Scientist: The target is the ATP-grasp domain of Escherichia coli ribosomal protein bS6--L-glutamate ligase.

Target sequence: MQLLARQGIDLPVTGIAHSPDDTSDLIDMVGGAPLVVKLVEGTQGIGVVLAETRQAAESVIDAFRGLNAHILVQEYIKEAQGCDIRCLVVGDEVVAAIERRAKEGDFRSNLHRGGAASVASITPQEREIAIKAARTMALDVAGVDILRANRGPLVMEVNASPGLEGIEKTTGIDIAGKMIRWIE

Starting minibinder: MSEERRRELLDRWIALLRGTEALDERFYEVQKEGNSARSRRIMADIDRQIAEKDRQMAEVLDEASRAQ

The two are predicted to dock like this:
């Protein structure tokens, strides 16, 4: 994520624990609750927890730090309304994009919460930021997750080994056939 | 808390998370088959299993919080 920010790619505000202390400072850095706590390993996210209140955020952050887990604290983009866009980037092209929408009451937009996925129509700006994010990470094949915020598209995650199962299941078996319905 | 217990709790939280991901994939597969009474019953059962795993994940974090 730091490399993306240095290249001017818009991201949700993200805090990384640098000192031995301060949960309160991390929460303040991202603008308070609600916020997302991400469990990470190296450069890849393992899982996420939404903390809806400051008290919940303190408890979750302290619990993971007490387990010696590596975490990020990140701004929750409420206006995205539980929807993200997964772009599959191959070379200099977004070859597939799906929109994932969370079930009511669940902040994650993946399918296991009763959410829905559909073929996404992405804007030129979204296409450009997805390609730039993949290129910045020096990846020939990448899954780039984008959130639609009031200030524009934000890159939430870049995956070096994107699973195709969600995209293939959403678009059916023939990705080429489904790509005909994609616009721009 | 011991380092051994700390690792056990983290491993358990991750395993529970992976279980929810597997159940989510199965939910999606059943959902694509249609909206029969049978499909709805299977999806409801998957939802219950996911909810149980979510509760267990919260319990793991609660235990970690109390042990500090």
């Amino acid at each position: 994520m730091q490399l993306l920010a240095r290249q001017g790619i818009d991201l949700p505000v993200t805090g990384i624990a640098h000192s031995p202390d301060d949960t309160s400072d991390l929460i303040d850095m991202v603008g308070g609750a609600p916020l997302v706590v991400k469990l990470v390993e190296g450069t890849q996210g393992i899982g996420v927890v939404l903390a809806e209140t400051r008290q919940a955020a303190e408890s979750v952050i302290d619990a993971f730090r007490g387990l010696n887990a590596h975490i990020l604290v990140q701004e929750y983009i409420k206006e995205a309304q539980g929807c993200d866009i997964r772009c599959l980037v191959v070379g200099d092209e977004v070859v597939a994009a799906i929109e994932r929408r969370a079930k009511e009451g669940d902040f994650r937009s993946n399918l296991h919460r009763g959410g829905a996925a559909s073929v996404a129509s992405i804007t030129p700006q979204e296409r450009e930021i997805a390609i730039k994010a993949a290129r910045t990470m020096a990846l020939d094949v990448a899954g780039v997750d984008i959130l639609r915020a009031n200030r524009g598209p934000l890159v939430m995650e870049v995956n070096a080994s994107p699973g195709l199962e969600g995209i293939e299941k959403t678009t059916g078996i023939d990705i080429a056939g489904k790509m005909i319905r994609w616009i721009e | 808390m011991s380092e051994e217990r700390r690792r056990e709790l983290l491993d358990r939280w991750i395993a529970l998370l992976r279980g929810t991901e597997a159940l989510d994939e199965r939910f999606y597969e059943v959902q694509k088959e249609g909206n029969s009474a049978r499909s709805r019953r299977i999806m409801a059962d998957i939802d219950r299993q996911i909810a149980e795993k979510d509760r267990q994940m919260a319990e793991v974090l609660d235990e970690a919080s109390r042990a500090q």

Colleague: Nothing here is measured; every structure and every effect on binding is a prediction.

Scientist: Does Tyr28→Asp weaken or strengthen the binder's grip on the target?

Colleague: Neither, the predicted grip is essentially unchanged. Tyr28, in the binder's first helix, only grazes target Thr170. Aspartate rests against target Arg113 and hydrogen-bonds to the Gly114 backbone, but salt bridges both form and break elsewhere, so the changes may cancel. The starting design stays.

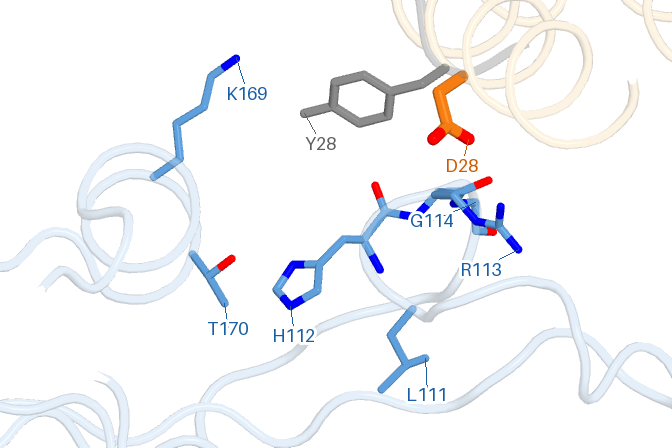
Tyr28→Asp, with the old side chain gray, the new one orange, and target residues including Arg113, Gly114 and Thr170 blue. In every panel, a dashed line is a polar contact in that particular model; the text goes by what most predictions agree on, which may be fewer bonds.

Scientist: I only have budget for variants that improve binding. Does Phe27→Tyr qualify?

Colleague: It qualifies; predicted binding goes up slightly. Phe27 in the first helix lies against target Gly114, whereas tyrosine just brushes target Lys103. The added hydroxyl may suit those polar surroundings, though the contacts don't really explain the gain. Tyr27 is carried forward.

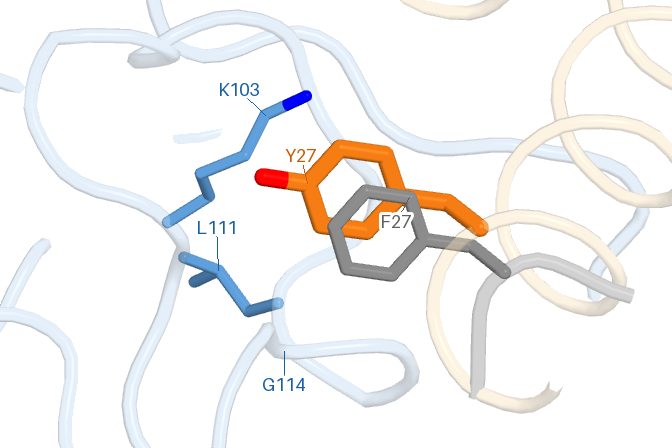
Phe27→Tyr with target Lys103, Leu111 and Gly114.

Scientist: Is Ile14→Glu harmful or helpful?

Colleague: Very harmful, the predictions say. Ile14 in the first helix sits against target Leu39 and Ile46, and with glutamate the binder cannot be placed reliably. Pressing a charge against that hydrophobic pair is probably costly. Ile14 stays.

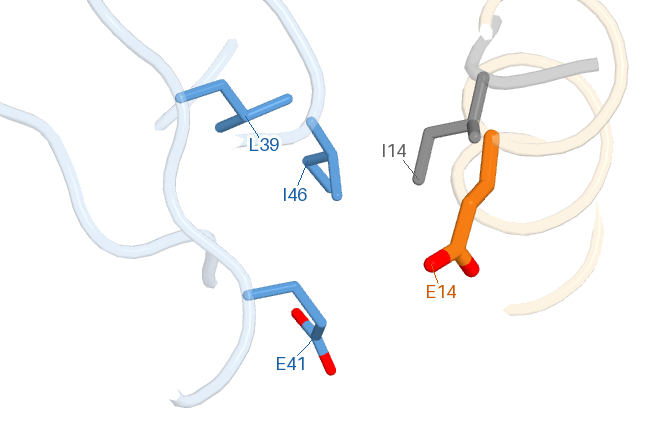
Ile14→Glu with target Leu39, Glu41 and Ile46.

Scientist: Does Tyr28→Asn loosen or tighten the grip?

Colleague: Neither, the modelled grip is about the same. In the best design so far, Tyr28 has no consistent partner. Asparagine hydrogen-bonds to the target's Gly114 backbone, and the binder shifts: its Tyr27 gains hydrogen bonds to target Asp106 and Arg108, while its Asp47 loses a salt bridge to target Lys103. The mutation isn't kept.

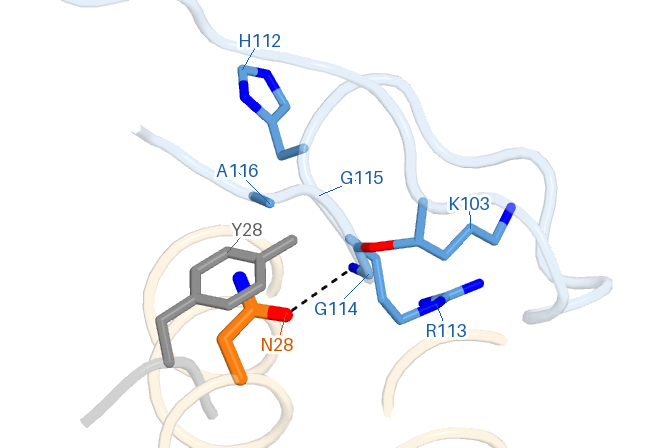
Tyr28→Asn with target Lys103 and the stretch from His112 to Ala116.

Scientist: Would Tyr27→Gln + Ala64→Val earn a place in my budget?

Colleague: It wouldn't; predicted binding goes down. Binder Tyr27 lightly touches target Lys103, and Ala64, in the second helix, nestles against target Ala63 and Leu67. The variant has no trustworthy bound arrangement. Branched valine could crowd that spot and favors helices less than alanine does, but neither mutation can be blamed separately. Both are dropped.

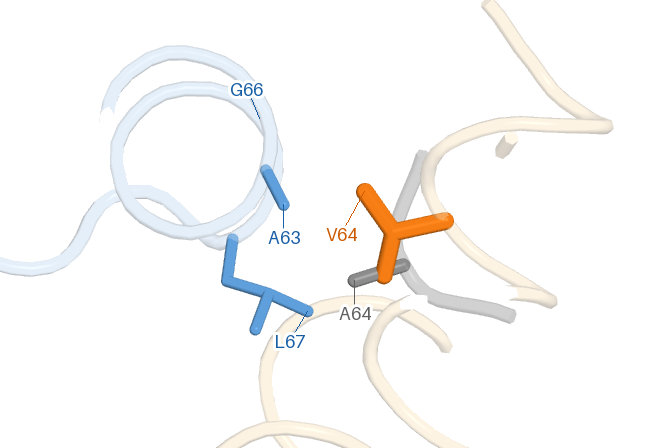
Ala64→Val with target Ala63, Gly66 and Leu67.

Scientist: Does Ile14→Val hurt or help?

Colleague: It is predicted to hurt. Valine, a carbon smaller, scarcely reaches target Leu39 and Ile46, where isoleucine fits closely. Binder Trp13 also loses target Val49. Looser hydrophobic packing may be the cost in this particular design, despite new contacts around target Leu111. Isoleucine remains.

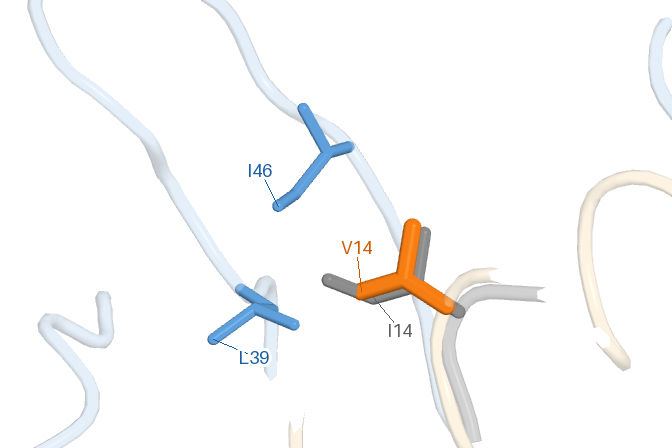
Ile14→Val with target Leu39 and Ile46.

Scientist: Is the grip weaker or stronger with Gln68→Arg?

Colleague: Neither, the computed grip hardly moves. At the binder's C-terminus, glutamine leans on target Gly66. Arginine instead makes a salt bridge with target Asp62 and a hydrogen bond to the Pro20 backbone. Such bonds may be worth little at a chain end, where motion and water compete with them. Gln68 stays.

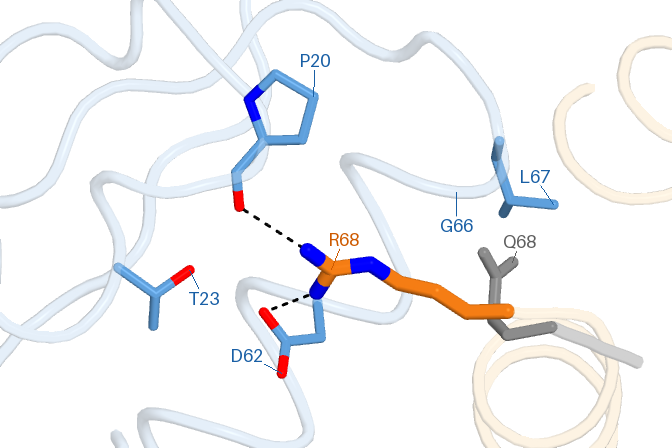
Gln68→Arg with target residues including Pro20, Asp62 and Gly66.

Scientist: Does Lys32→Ala + Ser65→Leu qualify as an improvement?

Colleague: It does; predicted binding goes up. Lys32 in the first helix holds a positive charge near target Lys169, and alanine removes it without making a stable contact of its own. In the second helix, Ser65 only skims target Ser59 and Ala63, while leucine settles against both and Asp62. Less repulsion, fuller packing or both could be responsible. The pair joins Tyr27 in the best design so far.

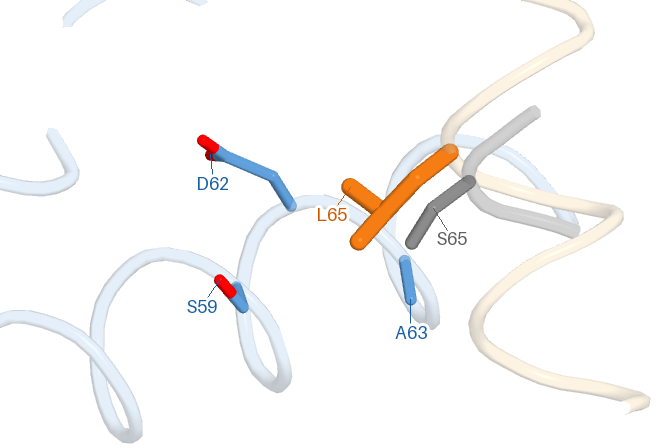
Ser65→Leu with target Ser59, Asp62 and Ala63.

Scientist: Is Arg6→Leu + Asp24→Trp harmful or helpful?

Colleague: Severely harmful, by prediction. Both sit in the first helix. Arg6 hydrogen-bonds to the target's Gly66 backbone and lies along Leu67, while binder Asp24 meets target Arg113. With both replaced, no dependable complex emerges. The lost hydrogen bond could matter, as could swapping a small acid for a bulky ring beside a positive charge. Neither mutation is kept.

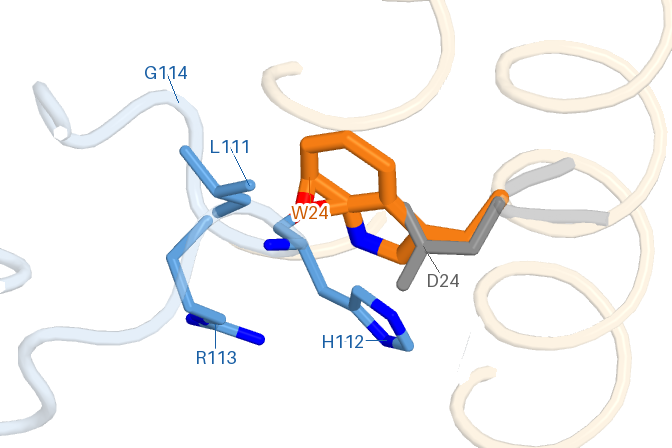
Asp24→Trp with target Leu111 through Gly114, the old binder overlaid on the new pose.

Scientist: Does Leu17→Tyr weaken or strengthen the grip?

Colleague: It strengthens the predicted grip. Leu17, midway along the first helix, makes only glancing contact with target Ile46, Gly47 and Arg108. Tyrosine covers the target strand at Ile46, Gly47 and Val48. Glycine has no side chain, so it plausibly leaves room for a broad ring. Binder Tyr28, Ile50 and Leu61 also gain contacts with target His112, Arg113 and Val60, respectively. Tyr17 is carried forward.

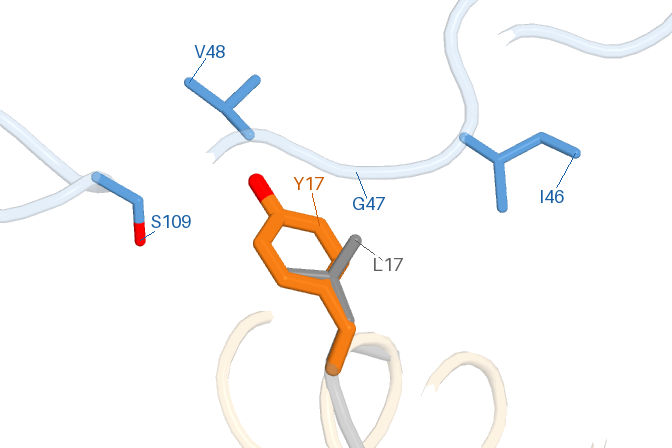
Leu17→Tyr with target Ile46, Gly47, Val48 and Ser109, the old binder overlaid on the new pose.

Scientist: Is Gln31→Asn worth spending my budget on?

Colleague: It isn't; predicted binding is flat. At this first-helix position, both amides hydrogen-bond to the target's Gly115 backbone, so the shorter one seems to do the same job. Elsewhere, new salt bridges come with lost contacts, including those between binder Tyr28 and target His112. Gln31 stays.

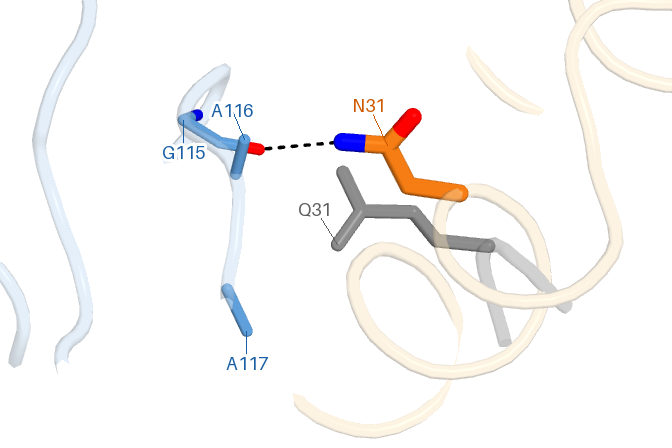
Gln31→Asn with target Gly115, Ala116 and Ala117.

Scientist: Does Tyr28→Asn + Glu29→Arg do harm or good?

Colleague: Neither, according to the predictions. In the best design so far, Tyr28 hydrogen-bonds to the target's His112 backbone and rests on His112, Ala116 and Ala117; asparagine merely brushes target Gly114 and Gly115. Its helix neighbor Glu29 sits against the like-charged target Glu165, whereas arginine finds no lasting partner. Relief of repulsion might offset lost packing. The pair isn't kept.

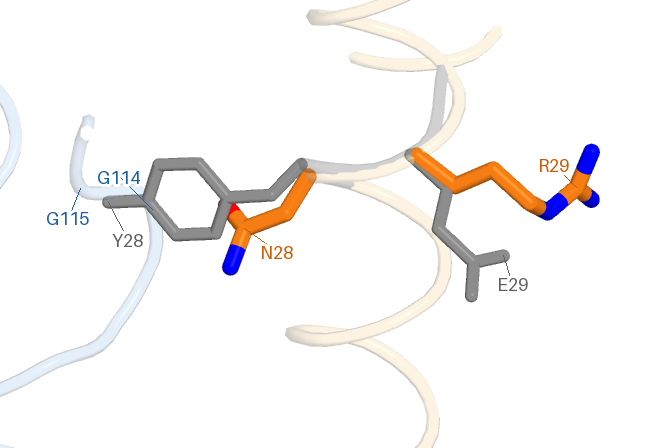
Tyr28→Asn + Glu29→Arg with target Gly114 and Gly115, the old binder overlaid on the new pose.

Scientist: Does Leu65→Ser loosen or tighten the grip?

Colleague: Neither, the modelled grip is essentially unchanged. Restoring serine trades leucine's packing against target Ser59, Asp62 and Ala63 for faint contact with Ser59 and Ala63. That suggests Lys32→Ala supplies more of the earlier pair's benefit, although the binder now also has Tyr17, which could mask a loss. Leu65 stays.

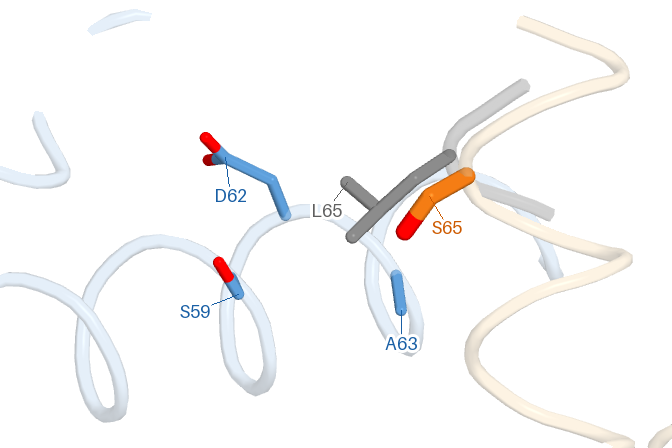
Leu65→Ser with target Ser59, Asp62 and Ala63.

Scientist: Does Ile14→Thr qualify for the budget?

Colleague: It doesn't; computed binding is flat. Of isoleucine's two target partners, threonine keeps Ile46 and gives up Leu39. It is about valine's size and more polar, so the contacts don't explain why it is tolerated when valine is not. The mutations adopted in between, perhaps nearby Tyr17, may make this binder position more forgiving. Ile14 is retained.

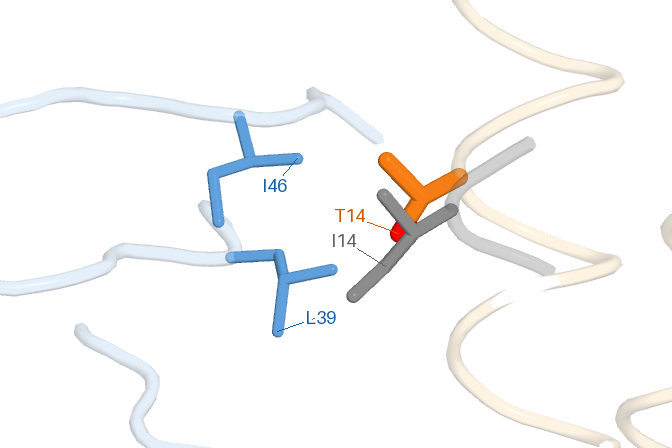
Ile14→Thr with target Leu39 and Ile46.

Scientist: Is Met1→Phe harmful or helpful?

Colleague: Harmful, as modelled. At the binder's N-terminus, both side chains lie against target Leu67, so that contact offers no explanation. Farther away, binder Tyr17 loses target Val48, and contacts around target His112 and Gly114 are reshuffled. The rigid ring may seat the helix less well than flexible methionine, but that is uncertain. Met1 stays.

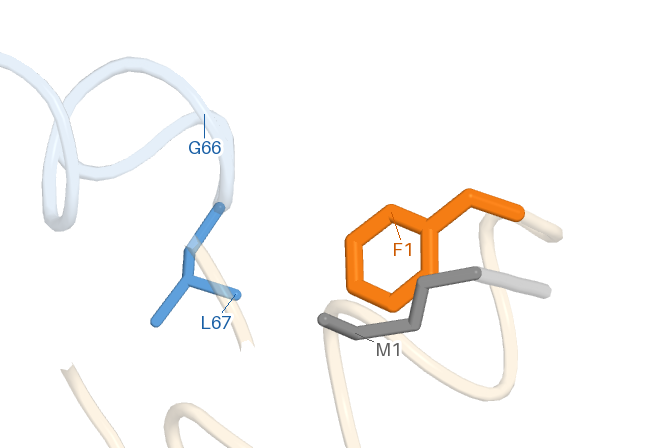
Met1→Phe with target Gly66 and Leu67.

Scientist: Does Arg6→Leu alone weaken or strengthen the grip?

Colleague: Neither, the predicted grip is about the same, and Arg6 stays. Arginine here simply lies against target Leu67, and leucine does too, presumably standing in for its hydrocarbon stem. This points to Asp24→Trp as the likelier cause of the earlier pair's large drop, though that comparison comes before Tyr17, with binder Arg6 still making its hydrogen bond.

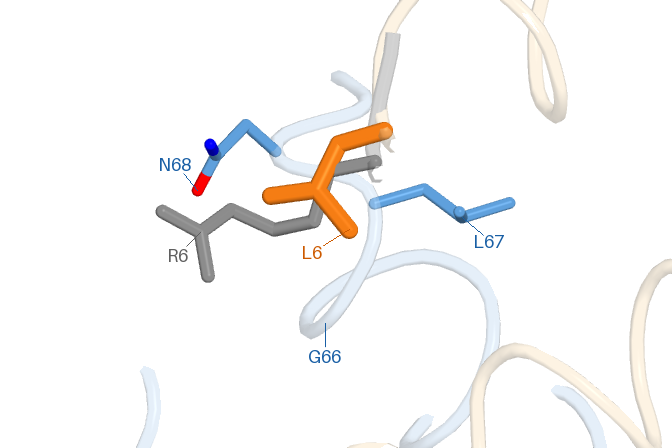
Arg6→Leu with target Gly66, Leu67 and Asn68.

Scientist: Which design is best overall?

Colleague: The one carrying Leu17→Tyr + Phe27→Tyr + Lys32→Ala + Ser65→Leu. It is predicted to bind far better than the start, with moderate confidence in the modelled interface.

Its sequence is: MSEERRRELLDRWIALYRGTEALDERYYEVQAEGNSARSRRIMADIDRQIAEKDRQMAEVLDEALRAQ

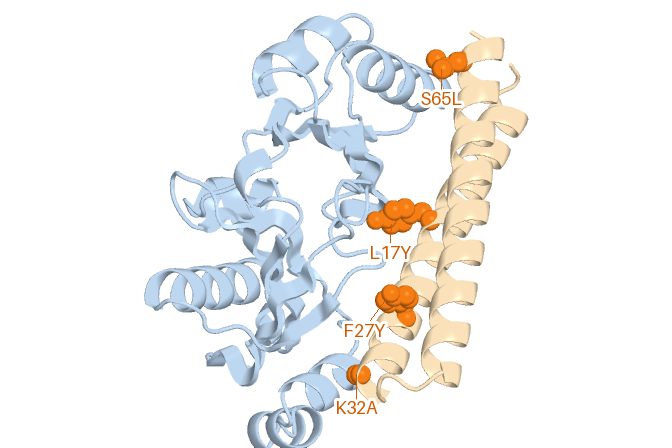
The whole final complex, with the target pale blue, the binder pale orange, and side chains that differ from the start as orange spheres.

Scientist: So what does this target want from a binder?

Colleague: The predictions favor a hydrophobic face against the target's strand residues Leu39 and Ile46 through Val49, and its helix residues Ala63, Phe64 and Leu67. Binder Leu9, Leu10, Trp13 and Ile14 supply it from the first helix, with Leu61 and a small Ala64 from the second. At binder position 17, a tyrosine ring across the strand beats leucine. At 14, isoleucine is the safest choice: threonine is tolerated in a later design, while valine is worse and glutamate far worse in an earlier one.

Along the target's positively charged loop, they favor acidic and polar partners: binder Asp24 beside target Arg113, binder Asp47 with target Lys103, and binder Asp54 with target Arg108 and Arg113. Tyrosine has a slight edge at binder position 27, and an uncharged residue at 32 probably suits the neighborhood of target Lys169. Binder positions 6, 28, 29, 31, 65 and 68 each accept a substitution with little predicted effect, even when it makes a new hydrogen bond or salt bridge.

The predictions argue against an acid at binder position 14, phenylalanine at 1 and the combination of Gln27 with Val64, and probably against tryptophan at 24 and lysine at 32.